# Substitutions in a Nanobody Against a Weissella Transcriptional Regulator

The target is a transcriptional regulator from Weissella.

Target sequence: MADKLDHILSDYFTGRLDANIKASELVKQFGQAINQRHLDMWLFQSHVIGSVLQLESEQHIKTFRARYGNHDSWDDVAIEASVDKRTCQRWRDSFKNKLKNVL

Starting nanobody sequence: QVQLVESGGGLVQPRGSLRLSCAASGFTFSITANSWYRQAPGKEREMVSTILTSTGAANYSDSVKGRFTISRDNAKNTVYLHMNSLKPEDTAVYYCNASAGGRFPWGQGTQVTVSS

The two are predicted to dock like this:
């Protein structure tokens, strides 16, 4: 079941989060009003996810990018990573646990 | 290439206070956010607090709300963590990091030990 954090991670890995930030910054640069609460929220999410990803292995990052960026099933992610599905899901759960108390 | 240096850690009694500092230098890109994280022995590194440089908006983990305050001096490019009502559970290495130009540099950490 997709929760709020799964949606945020999808926004991060598809590039939608960065696109939202850049669009708001451009509107602000042209002197137009923006929704500062949304911009703050997106900056906060981007910072926390990016910072925590620095603690993950390249294999874990590749797995999360496949799941959240490419929308691959966990079955396909596991095949690509050459591990069983439960292992990928444990990596996901550990990663999400680092984020849930602050996002 | 932003470099971050934490300082201000040490040994403190329960219910005591401590202020950590994290000075940034050598940067090419503006810092947009700073965080403090901590890692106790045998545990995963966890976020303590984050502050946005543009607005000063700050978030805190539930475990430190009401006891810790993050602040930033934009002129000195330094972020602080003001820790009050310290508990033995707060014992950890505290790390700062930053968002700068799509990069997320980390400091080397400073030890905080709260005696029992």
């Amino acid at each position: 079941m997709a929760d709020k954090l799964d949606h945020i991670l999808s926004d991060y890995f598809t590039g939608r989060l960065d696109a939202n930030i850049k669009a708001s910054e451009l509107v602000k640069q042209f002197g137009q009003a923006i929704n500062q609460r949304h911009l703050d929220m997106w900056l906060f999410q981007s910072h926390v996810i990016g910072s925590v990803l620095q603690l993950e292995s390249e294999q874990h990052i590749k797995t999360f990018r496949a799941r959240y960026g490419n929308h691959d099933s966990w079955d396909d992610v596991a095949i690509e990573a050459s591990v069983d599905k439960r292992t990928c899901q444990r990596w996901r759960d550990s990663f999400k646990n680092k984020l849930k108390n602050v996002l | 290439q932003v470099q971050l240096v934490e300082s201000g850690g040490g040994l403190v009694q329960p219910r005591g206070s401590l202020r950590l500092s994290c000075a940034a230098s050598g940067f090419t890109f503006s810092i947009t956010a700073n965080s403090w994280y901590r890692q106790a022995p045998g545990k995963e590194r966890e976020m303590v607090s984050t502050i946005l440089t543009s607005t000063g908006a700050a978030n805190y983990s539930d475990s430190v709300k009401g006891r810790f305050t993050i602040s930033r001096d934009n002129a000195k490019n330094t972020v602080y963590l003001h820790m009050n009502s310290l508990k033995p559970e707060d014992t950890a290495v505290y790390y700062c990091n930053a968002s700068a130009g799509g990069r997320f540099p980390w400091g080397q950490g400073t030890q905080v030990t709260v005696s029992s």

Wherever this document speaks of binding, it means a computed prediction: the structures and the outcomes alike come from modelling, not measurement.

## Round 1: T55S

The substitution is T55S, in CDR2 of the binder. Residues are numbered sequentially along each chain shown, not by an antibody scheme. In the starting design, the first incumbent, T55 rests against the target's Q36 and hydrogen-bonds to the target's D40.

The modelled interaction is essentially unchanged, and the starting design remains the incumbent. S55 keeps the hydrogen bond to D40 but gives up the contact with Q36, while the binder's F104 gains a contact with the target's Q54. Serine retains threonine's hydroxyl and lacks its methyl group, which probably explains why the polar contact survives and the other does not.

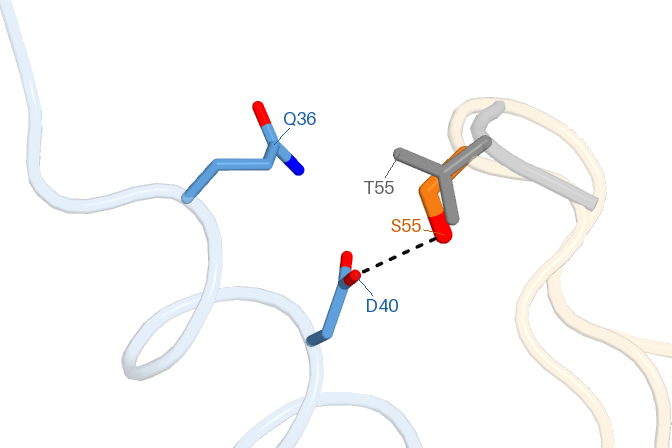
Close-up of T55S with the target's Q36 and D40; the old side chain is gray, the new one orange and the target's residues blue. Only one of the repeated predictions is pictured each time, with dashes for its possible hydrogen bonds; the discussion ignores those that don't recur across predictions.

## Round 2: S54K, T55S, R103E, F104Y

Four substitutions are made together: S54K and T55S in CDR2, R103E and F104Y in CDR3. In the incumbent, S54 and R103 have no lasting contact with the target. T55 touches Q36 and hydrogen-bonds to D40, and F104 lies against the target's H47, G50 and S51.

The modelled interaction gets stronger, so this four-substitution variant becomes the incumbent. K54 and E103 still make no lasting contact. S55 keeps its bond to D40, and Y104 now sits against G50, S51 and Q54, no longer against H47. Tyrosine keeps the aromatic ring and adds a polar hydroxyl, which may suit this mixed surface. T55S alone makes no real difference in Round 1, but the gain cannot be divided among the other three.

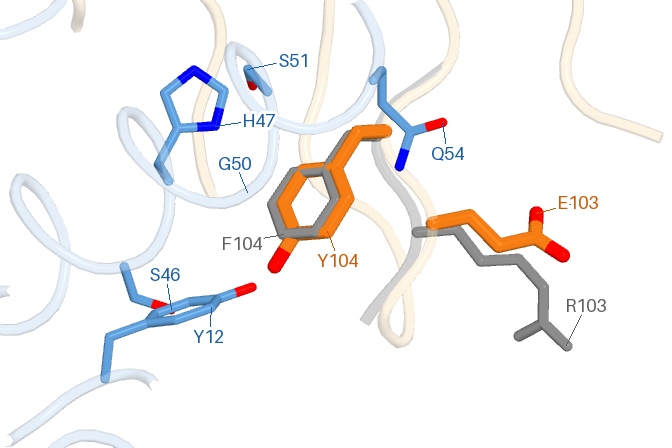
Close-up of F104Y and R103E with the target's Y12, S46, H47, G50, S51 and Q54.

## Round 3: A33T, N34G, N97K, Y104F

This round combines A33T and N34G in CDR1 with N97K and Y104F in CDR3. In the incumbent, A33 nestles against the target's H47 and N34 only grazes it. N97 hydrogen-bonds to H47 and S51, and Y104 covers G50, S51 and Q54.

The modelled interaction becomes far weaker, and the incumbent stays. The model no longer settles on a trustworthy pose, so no new contacts can be read. N97K replaces a neutral, hydrogen-bonding side chain with a longer, charged one, a plausible source of trouble, though the four substitutions cannot be separated.

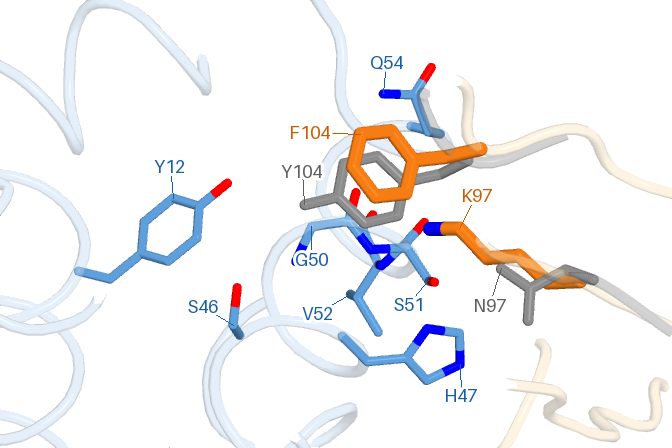
Close-up of Y104F and N97K, the variant laid onto the earlier design's pose, with the target's Y12, S46, H47, G50, S51, V52 and Q54.

## Round 4: A98Y

A single CDR3 substitution, A98Y, is made to the incumbent from Round 2. The alanine it replaces has only a marginal contact with the target's H47.

With tyrosine here, the modelled interaction gets weaker, and the incumbent is kept. Y98 has no more hold on H47 than the alanine had, and the neighboring S35 of the binder loses its close contact with that same histidine. The likely reason is size: a large ring brings bulk to this spot without a new contact to pay for it.

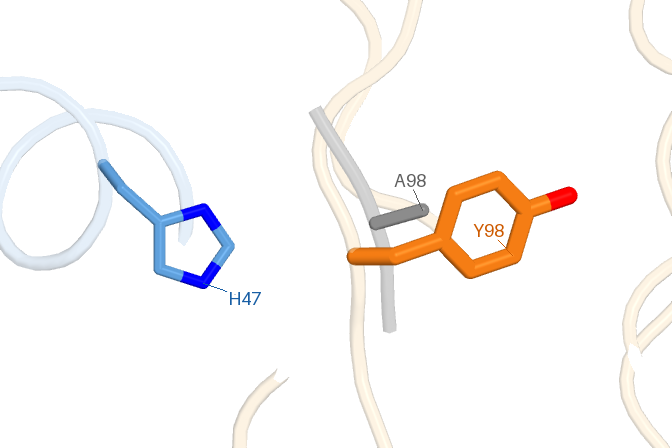
Close-up of A98Y with the target's H47.

## Round 5: A33R, N34F

Two neighboring CDR1 residues change, A33R and N34F. In the incumbent, A33 sits snugly against the target's H47, while N34 has only a slight contact with it.

The result is a far weaker modelled interaction, and the incumbent is retained. No reliable pose emerges, so the fate of the H47 contacts is unknown. Both new side chains are much larger than the old ones, and arginine also brings a positive charge; crowding in CDR1 is a reasonable suspicion, but the pair does not show which residue matters more.

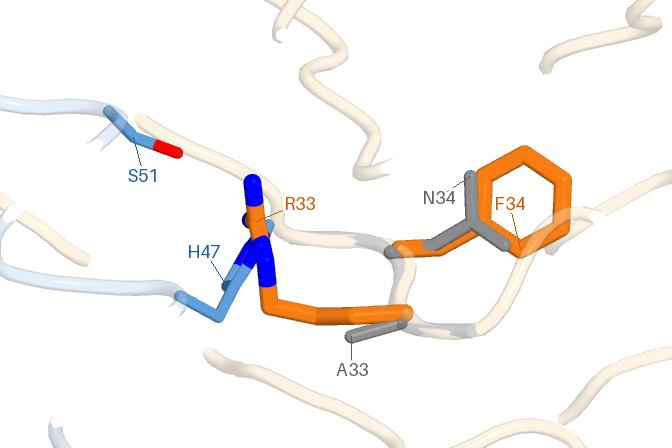
Close-up of A33R and N34F, the variant laid onto the earlier design's pose, with the target's H47 and S51.

## Round 6: S55V, Y104L

S55V in CDR2 is paired with Y104L in CDR3. The incumbent's S55 hydrogen-bonds to the target's D40, and its Y104 lies over G50, S51 and Q54.

The modelled interaction weakens, leaving the incumbent in place. The binder also adopts a different pose: V55 now touches the target's L55, and L104 meets M41 and F44. Valine cannot replace serine's hydrogen bond to the acidic D40, and both new side chains find greasy neighbors instead. That may help explain the shift, although the two effects cannot be told apart.

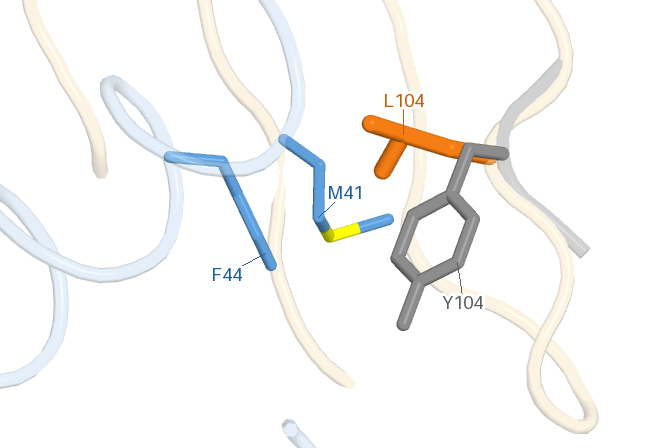
Close-up of Y104L, the old binder laid onto the new pose, with the target's M41 and F44.

## Round 7: S35T, Y104I

The substitutions are S35T in CDR1 and Y104I in CDR3. In the incumbent, S35 both hydrogen-bonds to the target's H47 and rests against it; Y104 contacts G50, S51 and Q54.

Again the modelled interaction is weaker, and the incumbent does not change. T35 holds on to the hydrogen bond but not the closer contact, and I104 keeps G50 and Q54 while losing S51. The binder's T50 also leaves H47, although its M47 gains the target's V48. Isoleucine has neither tyrosine's ring nor its hydroxyl, which may account for part of the loss; S35T may account for the rest.

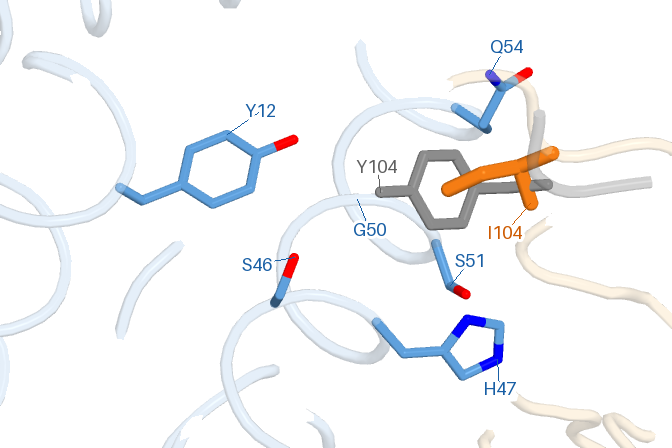
Close-up of Y104I with the target's Y12, S46, H47, G50, S51 and Q54.

## Round 8: L52F, N97S

This round joins L52F in CDR2 to N97S in CDR3. In the incumbent, L52 fills a spot beside the target's D40, L43 and F44, and N97 hydrogen-bonds to H47 and S51.

The modelled interaction gets far weaker, so the incumbent stands. F52 still meets L43 and F44 but not D40, and S97 merely brushes H47 and S51. Elsewhere, T50 loses H47 and S55 loses its bond to D40, while W106 gains a hydrogen bond to the backbone of the target's S51. Serine is shorter than asparagine, which probably explains the lost bonds at position 97; the share owed to L52F is unclear.

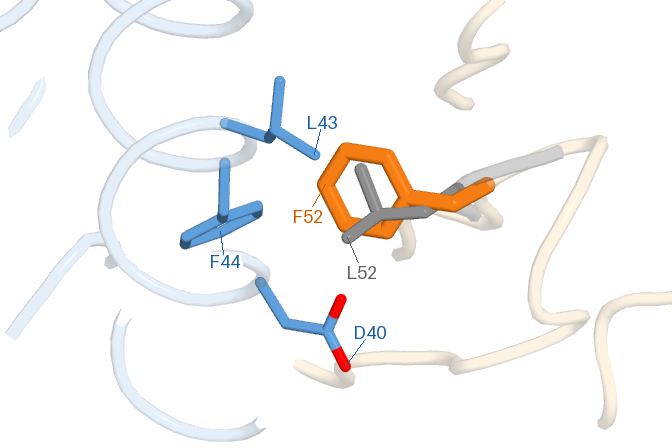
Close-up of L52F with the target's D40, L43 and F44.

## Round 9: A33L, N34F, A58S, Y104K

Four substitutions arrive together: A33L and N34F in CDR1, A58S in CDR2 and Y104K in CDR3. In the incumbent, A33 lies against the target's H47, N34 and A58 have only faint contacts with H47 and F44 respectively, and Y104 covers G50, S51 and Q54.

The combination makes the modelled interaction far weaker, and the incumbent is unchanged. L33 reaches L43 as well as H47, but F34 and S58 have no lasting contact. K104 touches H47 and G50, and its backbone hydrogen-bonds to Q54. W106 gains a bond to Q54, while T50 loses H47. Trading an aromatic ring for a flexible, charged chain at position 104 may be costly, but the set does not isolate it.

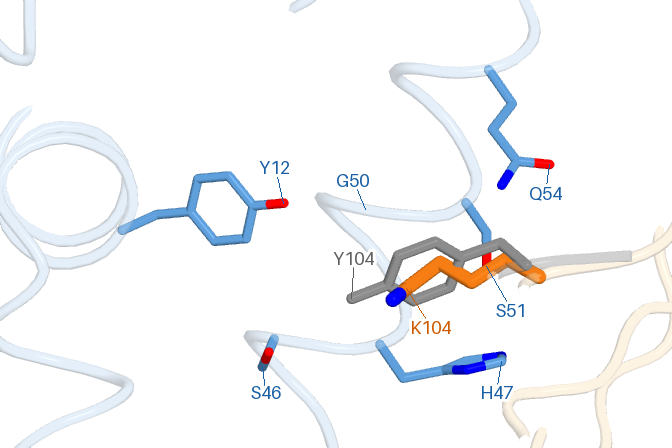
Close-up of Y104K with the target's Y12, S46, H47, G50, S51 and Q54.

## Round 10: L52P

Only one residue changes, L52P in CDR2. The incumbent's L52 makes close contact with the target's D40, L43 and F44.

This substitution alone leaves the modelled interaction far weaker, and the incumbent remains. The model gives no dependable pose, so P52's contacts cannot be described. Proline is smaller than leucine and restricts the backbone, so it may disturb the loop as well as remove the greasy side chain that meets L43 and F44.

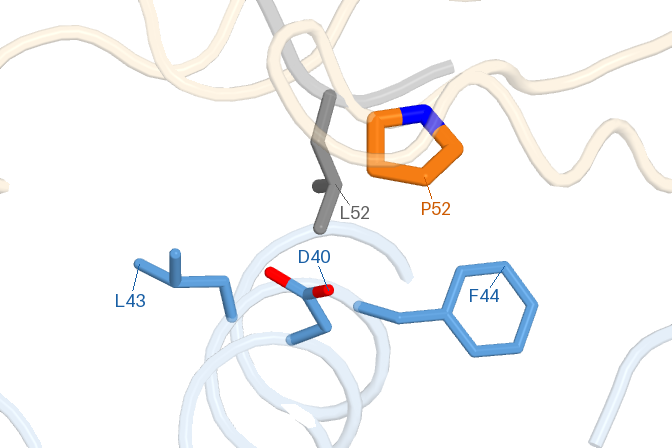
Close-up of L52P with the target's D40, L43 and F44.

## Round 11: N97D

N97D is another lone substitution, this time in CDR3. N97 in the incumbent hydrogen-bonds to both H47 and S51 of the target.

The modelled interaction falls to far weaker, and the incumbent holds its place. With no trustworthy pose, there are no new contacts to compare. Aspartate is close to asparagine in size, so the likely problem is its negative charge, which replaces a neutral polar group at a contact point.

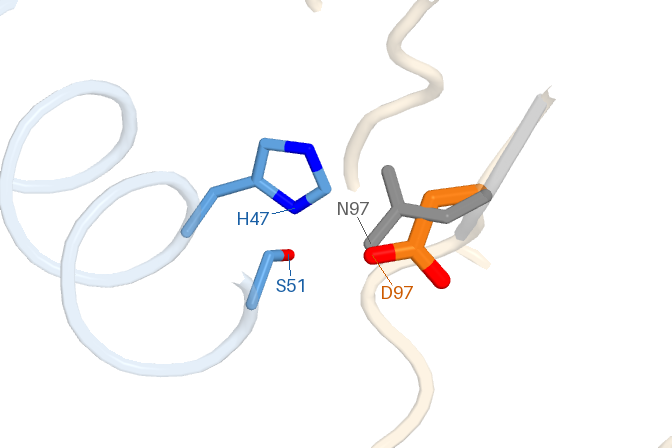
Close-up of N97D, the variant laid onto the earlier design's pose, with the target's H47 and S51.

## Round 12: S99T, Y104N

Two CDR3 substitutions are tried together, S99T and Y104N. In the incumbent, S99 hydrogen-bonds to the target's H47 and lies against it, and Y104 sits over G50, S51 and Q54.

Here the modelled interaction is weaker, and the incumbent carries on. Yet T99 and N104 keep the same target partners as the residues they replace, so the contacts do not explain the loss. The missing aromatic ring at position 104 is one possible cause.

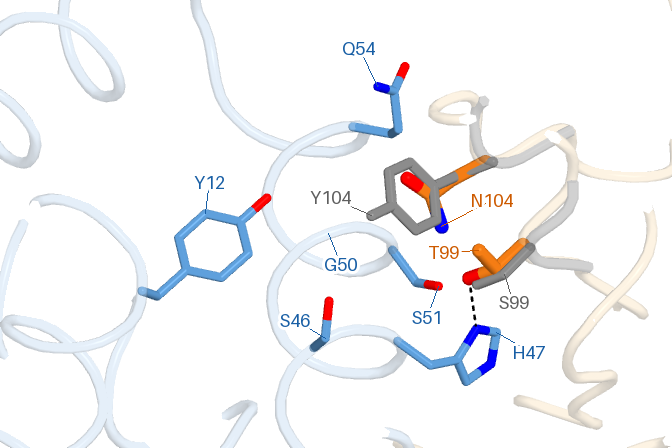
Close-up of Y104N and S99T with the target's Y12, S46, H47, G50, S51 and Q54.

## Round 13: L52E, Y104F

L52E in CDR2 accompanies Y104F in CDR3. The incumbent's L52 touches D40, L43 and F44 of the target, and its Y104 contacts G50, S51 and Q54.

The modelled interaction becomes far weaker; the incumbent is not replaced. F104 keeps all three of Y104's partners. E52 still touches L43, but loses F44 and places its negative charge near the like-charged D40. T50 loses H47, S55 loses D40 and N97 loses S51, while Y37 gains a hydrogen bond to S51. Repulsion between E52 and D40 is the likeliest reason, though Y104F may contribute.

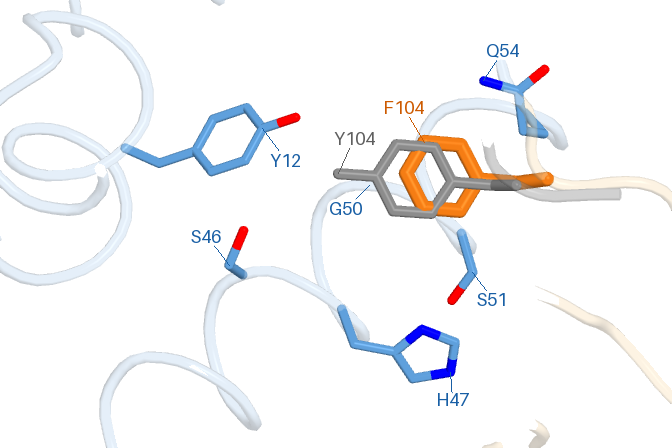
Close-up of Y104F with the target's Y12, S46, H47, G50, S51 and Q54.

## Round 14: S35T

S35T now appears by itself. In the incumbent, this CDR1 serine hydrogen-bonds to the target's H47 and rests against it.

On its own, the substitution makes the modelled interaction weaker, and the incumbent from Round 2 continues. T35 has no lasting contact with the target, and T50 loses its own contact with H47. Threonine has the same hydroxyl as serine, so its additional methyl group is the probable culprit, perhaps because there is little spare room.

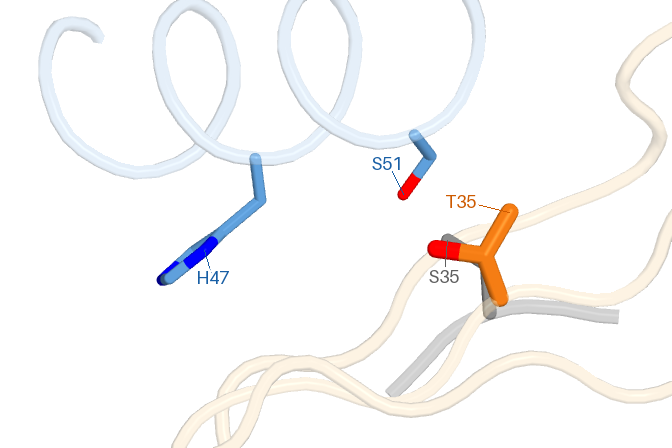
Close-up of S35T with the target's H47 and S51.

## Round 15: F29S, T50V

F29S in CDR1 is combined with T50V in CDR2. The incumbent's F29 has no lasting contact with the target, whereas its T50 lies against F44 and H47.

The modelled interaction gets stronger, and this variant takes over as the incumbent. S29 remains without a target contact, and V50 keeps both F44 and H47. Y37 gains hydrogen bonds to S51 and to the backbone of the target's V52, plus a contact with L55. In exchange, N97 loses its bonds to H47 and S51, and W106 loses S51. Valine's greasier side chain plausibly suits F44, but the pair leaves the credit undivided.

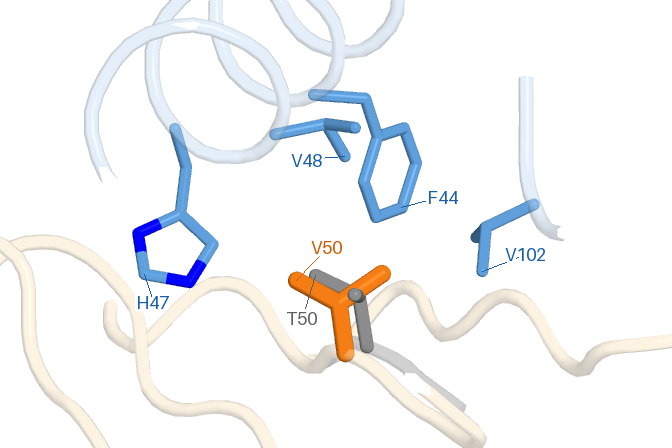
Close-up of T50V with the target's F44, H47, V48 and V102.

## Round 16: A33L, S35N, A58V, S99N

The new incumbent receives four substitutions: A33L and S35N in CDR1, A58V in CDR2 and S99N in CDR3. Before the change, A33 lies against the target's H47, S35 and S99 each hydrogen-bond to H47 and press against it, and A58 just reaches F44.

The modelled interaction is weaker, and the incumbent from Round 15 stays. L33 keeps H47 and V58 is no better placed than A58. N35 leaves H47 for a marginal contact with S51, and N99 keeps only its hydrogen bond. V50 also loses H47, although N97 regains its bond to S51. Asparagine is bulkier than serine, which may loosen the fit around H47; no single substitution can be blamed.

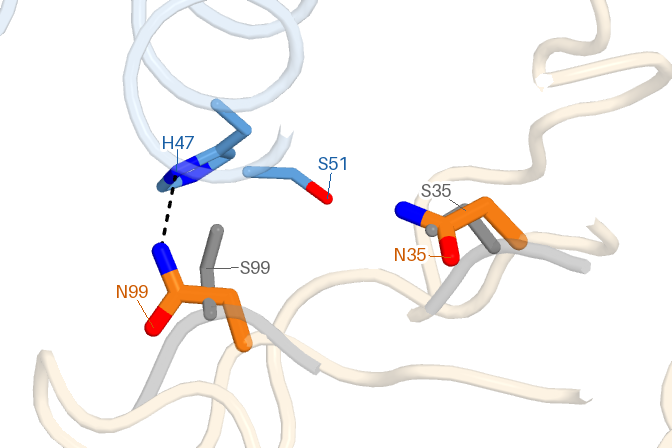
Close-up of S99N and S35N with the target's H47 and S51.

## Round 17: N34V

The only substitution is N34V, in CDR1. The incumbent's N34 has no more than a slight contact with the target's H47.

The modelled interaction gets stronger, and the N34V variant becomes the incumbent. V34 touches H47 as lightly as asparagine did, but N97 regains its hydrogen bond to S51. The benefit therefore seems largely indirect. Valine may simply be more at ease than a polar amide in a position with no polar partner on the target.

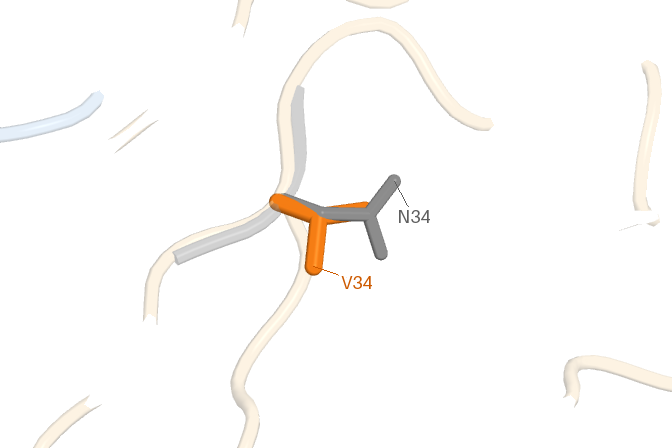
Close-up of N34V, with no target residue close enough to be drawn.

## Round 18: A33Y, S35M, V50Y, S99Y

Four substitutions are applied: A33Y and S35M in CDR1, V50Y in CDR2 and S99Y in CDR3. In the incumbent, all four old residues touch the target's H47; S35 and S99 also hydrogen-bond to it, and V50 reaches F44 too.

The modelled interaction gets far weaker, and the incumbent from Round 17 is kept. No pose is reliable enough to reveal new contacts. Four small or medium side chains give way to larger ones around a single histidine, so crowding is a fair inference, without showing which one does most harm.

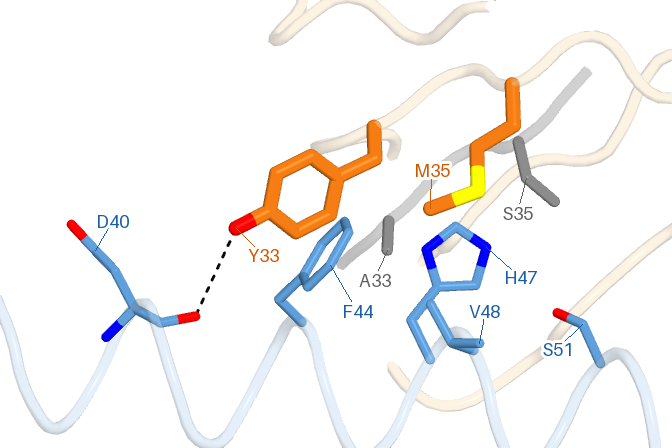
Close-up of S35M and A33Y with the target's D40, F44, H47, V48 and S51.

## The final design

The best design overall is the one from Round 17. It carries F29S, N34V, T50V, S54K, T55S, R103E and F104Y, and its modelled interaction is far stronger than that of the starting design.

Final nanobody sequence: QVQLVESGGGLVQPRGSLRLSCAASGFTSSITAVSWYRQAPGKEREMVSVILTKSGAANYSDSVKGRFTISRDNAKNTVYLHMNSLKPEDTAVYYCNASAGGEYPWGQGTQVTVSS

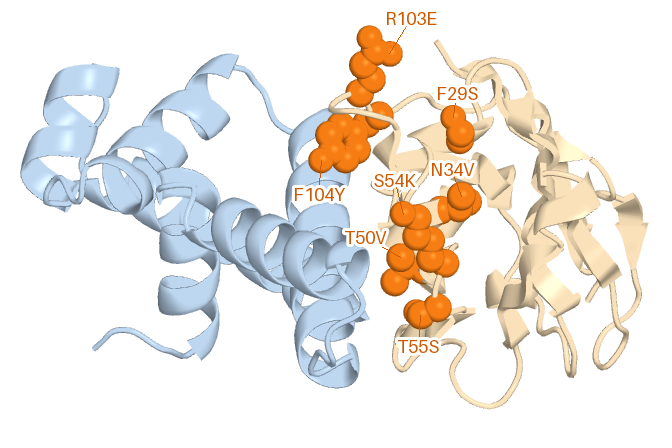
The whole final complex, with the target pale blue, the binder pale orange and the side chains that differ from the start shown as orange spheres.

## What this target wants from a binder

The predicted site is a helical surface with H47 near its center, greasy residues such as L43, F44 and L55 around it, and polar points at D40, S51 and Q54.

Around H47, the predictions favor small side chains. S35 and S99 both touch and hydrogen-bond to it. S35T weakens the modelled interaction even alone, while every replacement of A33 or S99 comes in a losing combination, so those two positions are less certain. A98 is also best left small, since A98Y alone is unfavorable. At position 34, valine is favored over asparagine; glycine and phenylalanine appear only in losing sets.

In CDR2, L52 should stay greasy and leucine-shaped: proline alone is very unfavorable, and phenylalanine and glutamate fail in company. V50 suits F44 and H47, though its gain is shared with F29S. At position 55, a hydroxyl that can bond to D40 is the sensible choice; serine and threonine perform alike, and valine appears only in a weaker pair.

In CDR3, N97 should remain a neutral asparagine. Aspartate alone is very unfavorable, and lysine and serine do badly in combinations. Its hydrogen bonds are not the whole story, however, because the design improves in Round 15 even as they disappear. At position 104, an aromatic side chain looks preferable, with tyrosine in the best design; its replacements are never tested alone.

The framework contributes as well. Y37 bonds to S51 and the backbone of V52, E44 forms a salt bridge with K98, and R45 and W106 cover L55. The predictions favor keeping these contacts while avoiding bulk near H47, negative charge beside D40, and any charge at position 97.